The phosphocarrier protein HPr offers a binder a chemically mixed site. Its helices expose nonpolar side chains near positively charged ones, while the adjoining loops present alanines, a proline, a histidine and polar backbone groups. A binder has to cover the greasy parts without stripping water from polar atoms and leaving them unpaired.

The target sequence is: MLRAALLTIQTAQNIVIVQEVVVKNQAGLHTRPAAAVVKLASRFKSDFFIEMQGVVINAKSIIGVMSLAAPKGTKLTLKLDGEDADEAARQLVEFFEQGFGEQ

The starting design, a 91-residue helical minibinder, is: HETIEERVERELAPIKAEFARELRPVLLKQFGEFLAEAKARGVDPTDPAAAVALVDELEPAQDKVYQPLARKFERREEPIRRRARRRLAAQ

The predicted pose of the binder on its target:
Amino acid sequence: MLRAALLTIQTAQNIVIVQEVVVKNQAGLHTRPAAAVVKLASRFKSDFFIEMQGVVINAKSIIGVMSLAAPKGTKLTLKLDGEDADEAARQLVEFFEQGFGEQ
Amino acid sequence: HETIEERVERELAPIKAEFARELRPVLLKQFGEFLAEAKARGVDPTDPAAAVALVDELEPAQDKVYQPLARKFERREEPIRRRARRRLAAQ
């Protein structure tokens, strides 16, 4: 599974990035970081999905992200697909790794 | 062979797992409250700007529910952290 977290899958037209993150902040993926994730993702043209325990949601939807209800320690798989997927993944992964700017 | 830091992580792990289990229903409740309030106000929750504004308004009340849960688990973790601080200071 660690190799899947680092895979880059190249299609003919788009870059596909698959990367695993862990929810780091004490309050987990509550309403504020959920909204912030969607706002950041909306800056990019790439499709963005999050998989949690076999369930895949559209992570450009605040309804999707909030529905995860992911507490601290939850492993999530981020999937970016599009022409700007590498930059999108870099910024989104960093945001998760920083605990959404929360303790 | 276990470092002080490794022992702390091992001793905290079951407490943190329990916190995650108790936190998840709080997060689901926050999601439900967001949806209910969006409906009551006629706010489109798929509009990112409108959704962010509603989240900002709900957060103070939602934090009041979160904080007692967080303090409960901080109190359970503190003896483990205190013992580790004493052991590190003795090195």
């Amino acid at each position: 599974m660690l190799r899947a977290a680092l895979l880059t899958i190249q299609t003919a037209q788009n870059i596909v990035i698959v990367q695993e993150v862990v929810v780091k902040n004490q309050a987990g993926l509550h309403t504020r970081p959920a909204a912030a994730v969607v706002k950041l993702a909306s800056r990019f043209k790439s499709d963005f999905f999050i998989e949690m325990q076999g369930v895949v949601i559209n992570a450009k939807s605040i309804i999707g992200v909030m529905s995860l209800a992911a507490p601290k320690g939850t492993k999530l798989t981020l999937k970016l697909d599009g022409e700007d997927a590498d930059e999108a993944a870099r910024q989104l992964v960093e945001f998760f790794e920083q605990g959404f700017g929360e303790q | 062979h276990e470092t002080i830091e490794e022992r702390v992580e091992r001793e905290l792990a079951p407490i943190k797992a329990e916190f995650a289990r108790e936190l998840r229903p709080v997060l689901l409740k926050q999601f439900g409250e967001f949806l209910a309030e969006a409906k009551a106000r006629g706010v489109d929750p798929t509009d990112p700007a409108a959704a962010v504004a509603l989240v900002d308004e709900l957060e103070p009340a939602q934090d009041k529910v979160y904080q007692p849960l967080a303090r409960k688990f901080e109190r359970r973790e503190e003896p483990i952290r205190r013992r580790a601080r004493r052991r590190l200071a003795a090195q």

All structures and binding effects here are computed rather than measured, so they may be mistaken. Each mutant is compared with the working design, the best variant up to that point.

What does L23V do in the binder's first helix, where leucine rests against target A27 and P71? Predicted affinity falls sharply, and L23 stays. The mutant has no reliable modelled placement on the target. Valine may be too short to reach the loops, and its branching near the backbone suits a helix poorly.

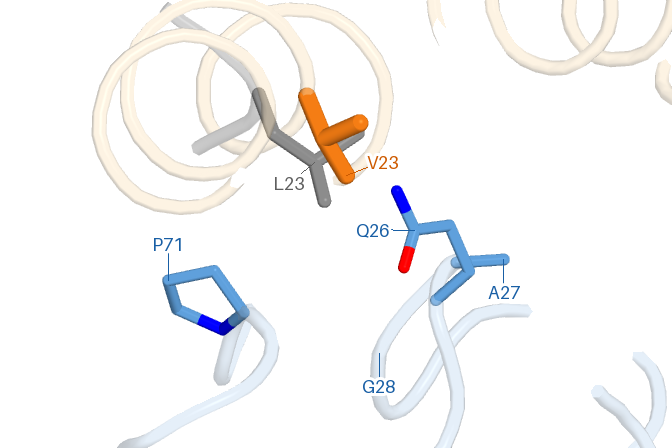
Binder substitution L23V is shown with the old side chain in gray, the new one in orange, and target Q26, A27, G28 and P71 in blue. Each close-up shows one of several predicted models, with close polar atoms joined by dashes; the text follows the consensus of the predictions, so the two can differ.

How does F31V fare, given that this first-helix phenylalanine lies across target I63, M66 and S67? It brings a predicted loss and is set aside. Valine reaches only M66, and binder L27 loses touch with target A70. The smaller side chain probably leaves part of this largely nonpolar patch uncovered.

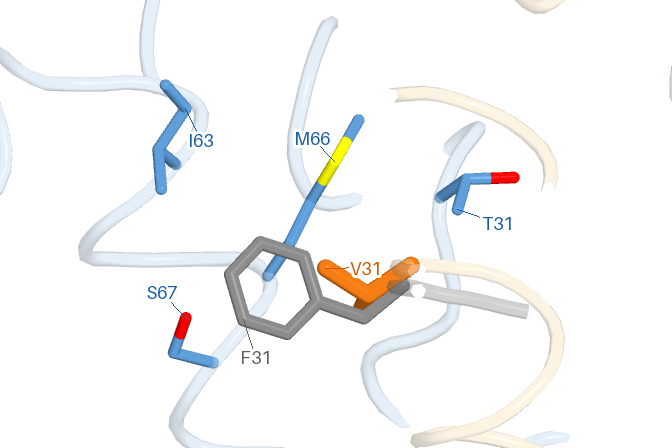
Binder substitution F31V is shown beside target T31, I63, M66 and S67.

Binder L27, in the same helix, touches target H30, A69, A70 and P71, so what follows from L27Y? The predicted loss is large, and leucine is kept. No dependable bound structure emerges, though a plausible reading is that tyrosine's long, rigid ring cannot fit where leucine does.

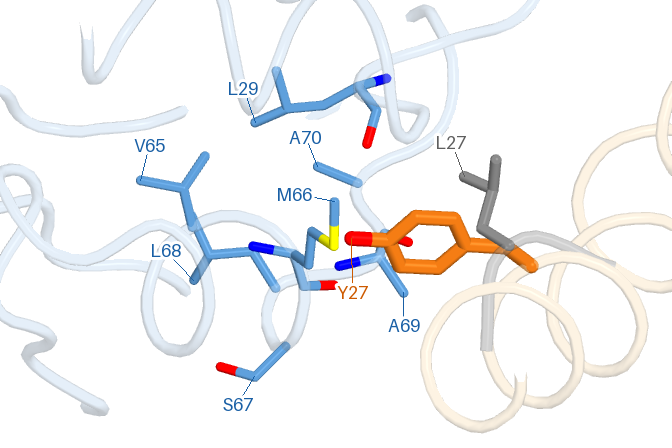
The L27Y mutant is laid onto the working design's pose, near target L29 and V65 through A70.

What happens with A70I, at a second-helix alanine of the binder that makes no lasting contact with the target? Predicted affinity rises, and I70 joins the working design. Isoleucine meets target Q26 and A27, apparently bridging a gap that alanine leaves open. Elsewhere, binder V52, V55 and Y66 gain contact with target K39, A35 and H30, respectively.

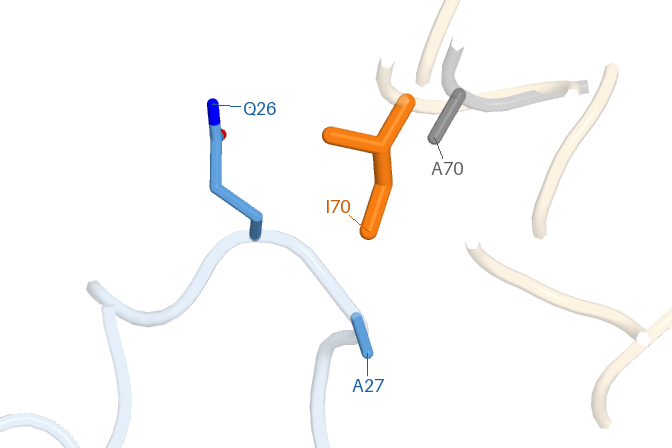
Binder substitution A70I is shown with target Q26 and A27.

Does I80V matter, farther along the second helix, where isoleucine has no regular partner on the target? Predicted affinity is essentially unchanged, so I80 remains. Valine also stays clear of the target, which probably explains the tolerance. Binder V52 loses its contact with target K39 at no evident cost.

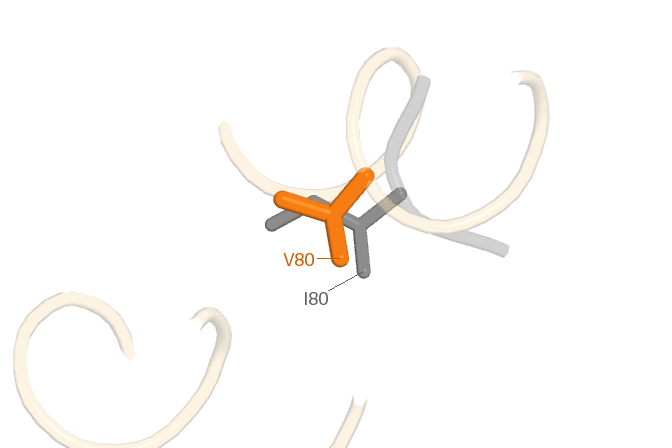
Binder substitution I80V is shown, with no target residue near enough to draw.

What comes of F31N, which puts a small amide in place of the ring covering target I63, M66 and S67? The result is a large predicted loss, and F31 stays. Asparagine touches M66 and hydrogen-bonds to its backbone, but gives up I63 and S67. The new bond seems poor compensation for the lost nonpolar surface.

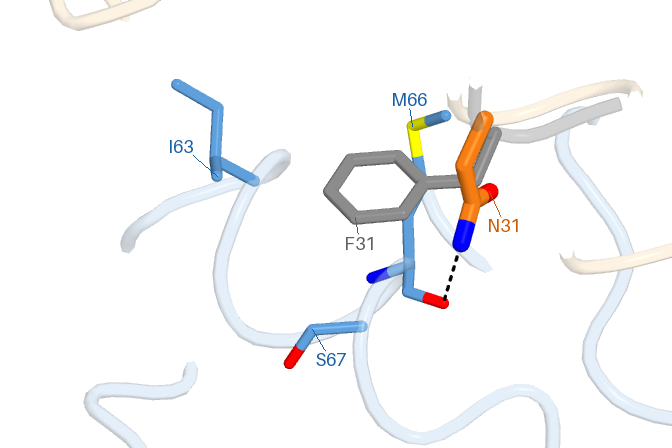
Binder substitution F31N appears against target I63, M66 and S67.

And F31H, which offers the same target residues a smaller, more polar ring? Predicted affinity falls steeply, leaving the working design as it is. Histidine keeps M66 and S67 but misses I63, while binder Y66 gains a hydrogen bond to target H30. Valine, asparagine and histidine all lose I63, and the polar ones fare worst, suggesting that both size and hydrophobicity count here.

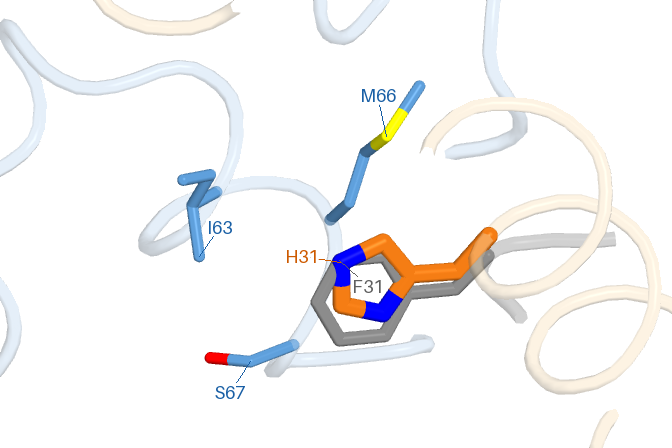
Binder substitution F31H appears against target I63, M66 and S67.

Binder I70 sits against target Q26 and A27, so what is the effect of switching to its isomer with I70L? A large predicted loss follows, and isoleucine is retained. Leucine touches the same residues. Binder V52 parts from target K39, but that also happens harmlessly with I80V, so the contacts do not explain this result.

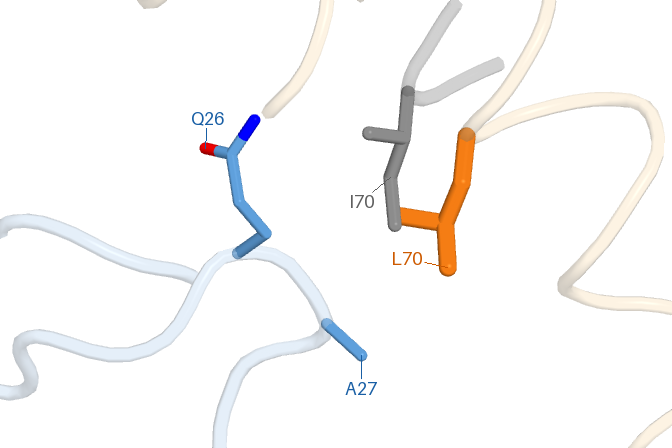
Binder substitution I70L is drawn with target Q26 and A27.

How does the design respond to L27N, replacing the leucine that meets target H30, A69, A70 and P71? Predicted affinity falls a long way, and the mutant is dropped. Asparagine holds on to H30 alone, and binder L35 loses target I63. A polar amide is probably a poor match for the loop's alanines and proline.

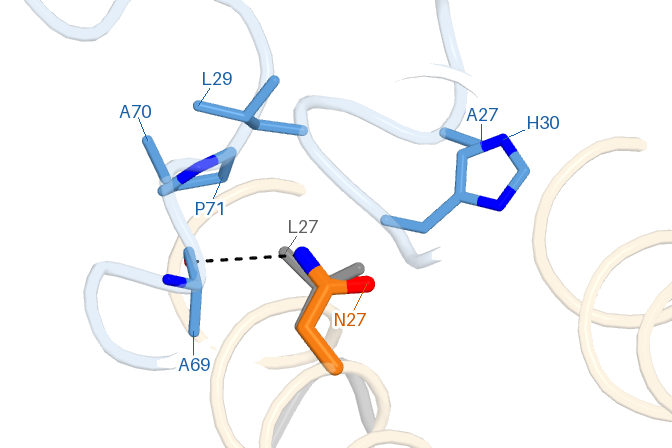
Binder substitution L27N is shown among target A27, L29, H30, A69, A70 and P71.

What about L23Q, which trades the leucine against target A27 and P71 for glutamine? This is a predicted gain, and Q23 is carried forward. Glutamine preserves those contacts and hydrogen-bonds to the backbone of target Q26, A27 and K72. Binder F19 picks up target K72, while binder V52 loses target K39. Unlike valine, glutamine appears long enough to pack with its stem and pair its tip with the loop backbones.

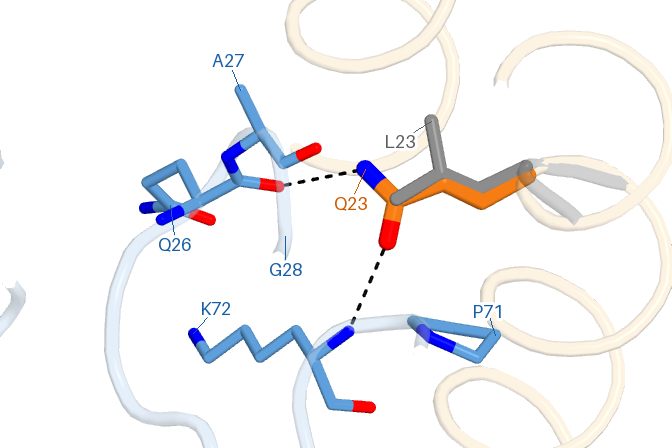
Binder substitution L23Q is shown among target Q26, A27, G28, P71 and K72.

Near the start of the second helix, binder P48 only grazes target V38, so what does P48L change? Predicted affinity rises, and L48 enters the working design. Leucine settles against target V38 and K39, probably burying more nonpolar surface, since even lysine has a hydrocarbon stem. That seems to outweigh the contacts lost between binder F34 and target I62, and between binder V52 and target A35.

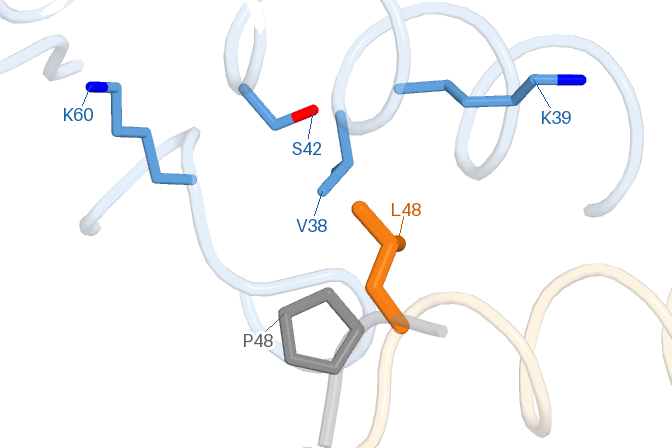
Binder substitution P48L is drawn near target V38, K39, S42 and K60.

What results from L27W, which sets tryptophan where leucine contacts target H30, A69, A70 and P71? There is a large predicted loss, so L27 remains. As with tyrosine, the complex cannot be modelled with confidence. Taken with asparagine, this suggests a space that needs a nonpolar occupant of limited bulk.

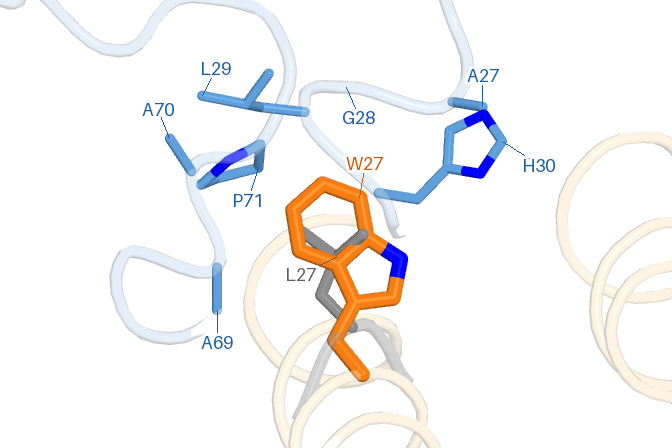
Binder substitution L27W is shown with target A27 through H30 and A69 through P71.

How does Y66R turn out, at a second-helix tyrosine that leans on target A27 and H30? It yields a predicted gain, and R66 is adopted. Arginine gives up A27 but both touches H30 and hydrogen-bonds to it. Binder R24 gains target P71, while binder L27 loses target A70 and P71. The bond to histidine may account for the benefit, although the neighboring shifts could contribute.

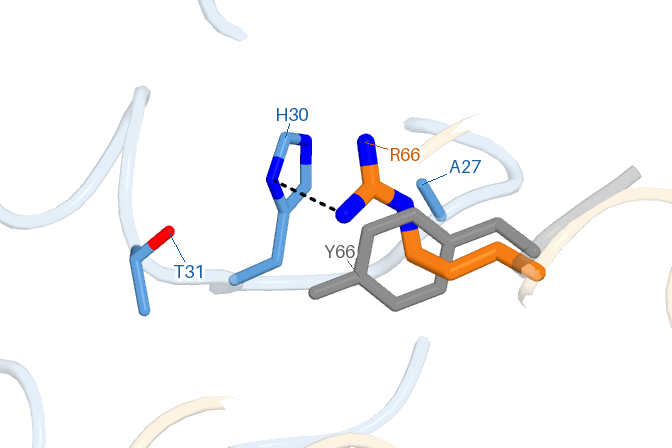
Binder substitution Y66R appears beside target A27, H30 and T31.

Does the charge reversal R87E have an effect, near the binder's C-terminus, where arginine makes no persistent target contact? Predicted affinity holds about level, and R87 is kept. Glutamate finds no partner on the target either, so the charge is probably too remote to matter.

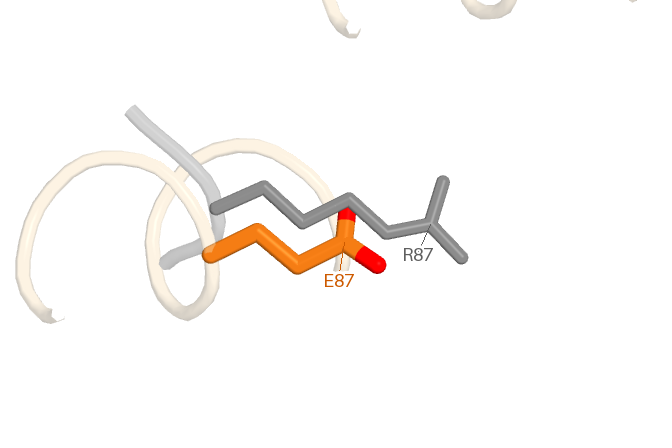
Binder substitution R87E is shown, with no target residue within drawing range.

Binder L28 touches target A69 from the first helix, so what does L28F bring? There is no appreciable predicted change, and leucine stays. Phenylalanine also touches A69, and binder L27 gains target G28. The larger ring seems to be accommodated without finding more useful surface.

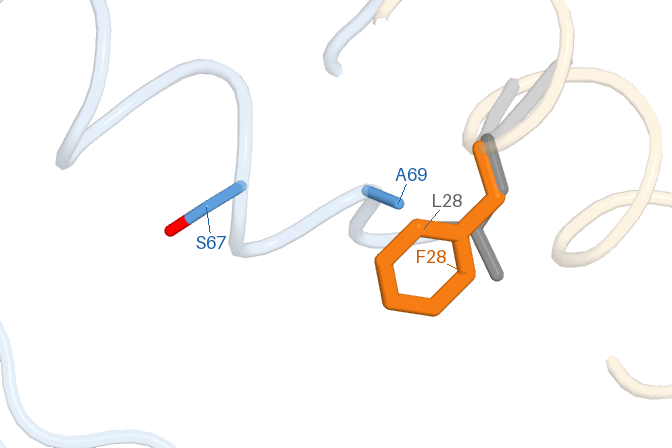
Binder substitution L28F is drawn with target S67 and A69.

What happens with R24L, where the first-helix arginine hydrogen-bonds to the backbone of target L68 and lies against A69 and P71? Predicted affinity is much the same, and R24 remains. Leucine forfeits the hydrogen bond but keeps the packing, and binder L27 regains target P71. Either the bond adds little, or the nonpolar contacts make up for it.

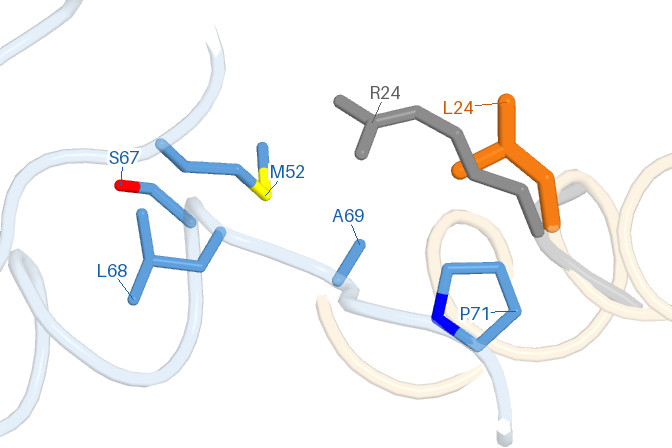
Binder substitution R24L is shown near target M52, S67, L68, A69 and P71.

The best design overall combines L23Q, P48L, Y66R and A70I, with a large predicted gain over the start and a confidently modelled interface.

Its sequence is: HETIEERVERELAPIKAEFAREQRPVLLKQFGEFLAEAKARGVDPTDLAAAVALVDELEPAQDKVRQPLIRKFERREEPIRRRARRRLAAQ

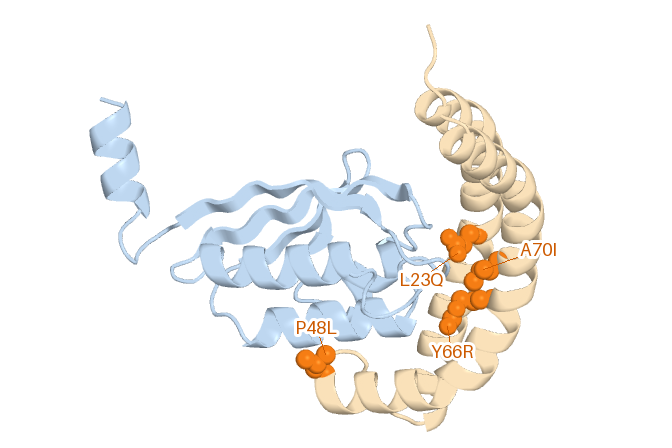
The whole final complex is shown with the target in pale blue, the binder in pale orange, and side chains that differ from the start as orange spheres.

For this face of HPr, the predictions favor well-fitted nonpolar anchors combined with a few well-placed hydrogen bonds. On the binder's first helix, position 31 needs a broad hydrophobic side chain, with phenylalanine the best tried, to cover target I63, M66 and S67. Binder position 27 favors a medium-sized leucine beside target H30 and A69, and position 23 favors glutamine, whose amide reaches the target's loop backbones.

On the second helix, the predictions favor leucine at 48 against target V38 and K39, arginine at 66 bonding to target H30, and isoleucine at 70 against target Q26 and A27. Binder V55, E59 and Q62 also meet the target around T31 and R32, but their preferences are untested. Binder positions 24 and 28 tolerate the nonpolar replacements tried, and the substitutions at 80 and 87, away from the interface, make little predicted difference.

The choices to avoid in the binder, by these predictions, are small or polar side chains at 31, bulky aromatics or a short amide at 27, valine at 23, and leucine at 70, however conservative that exchange looks.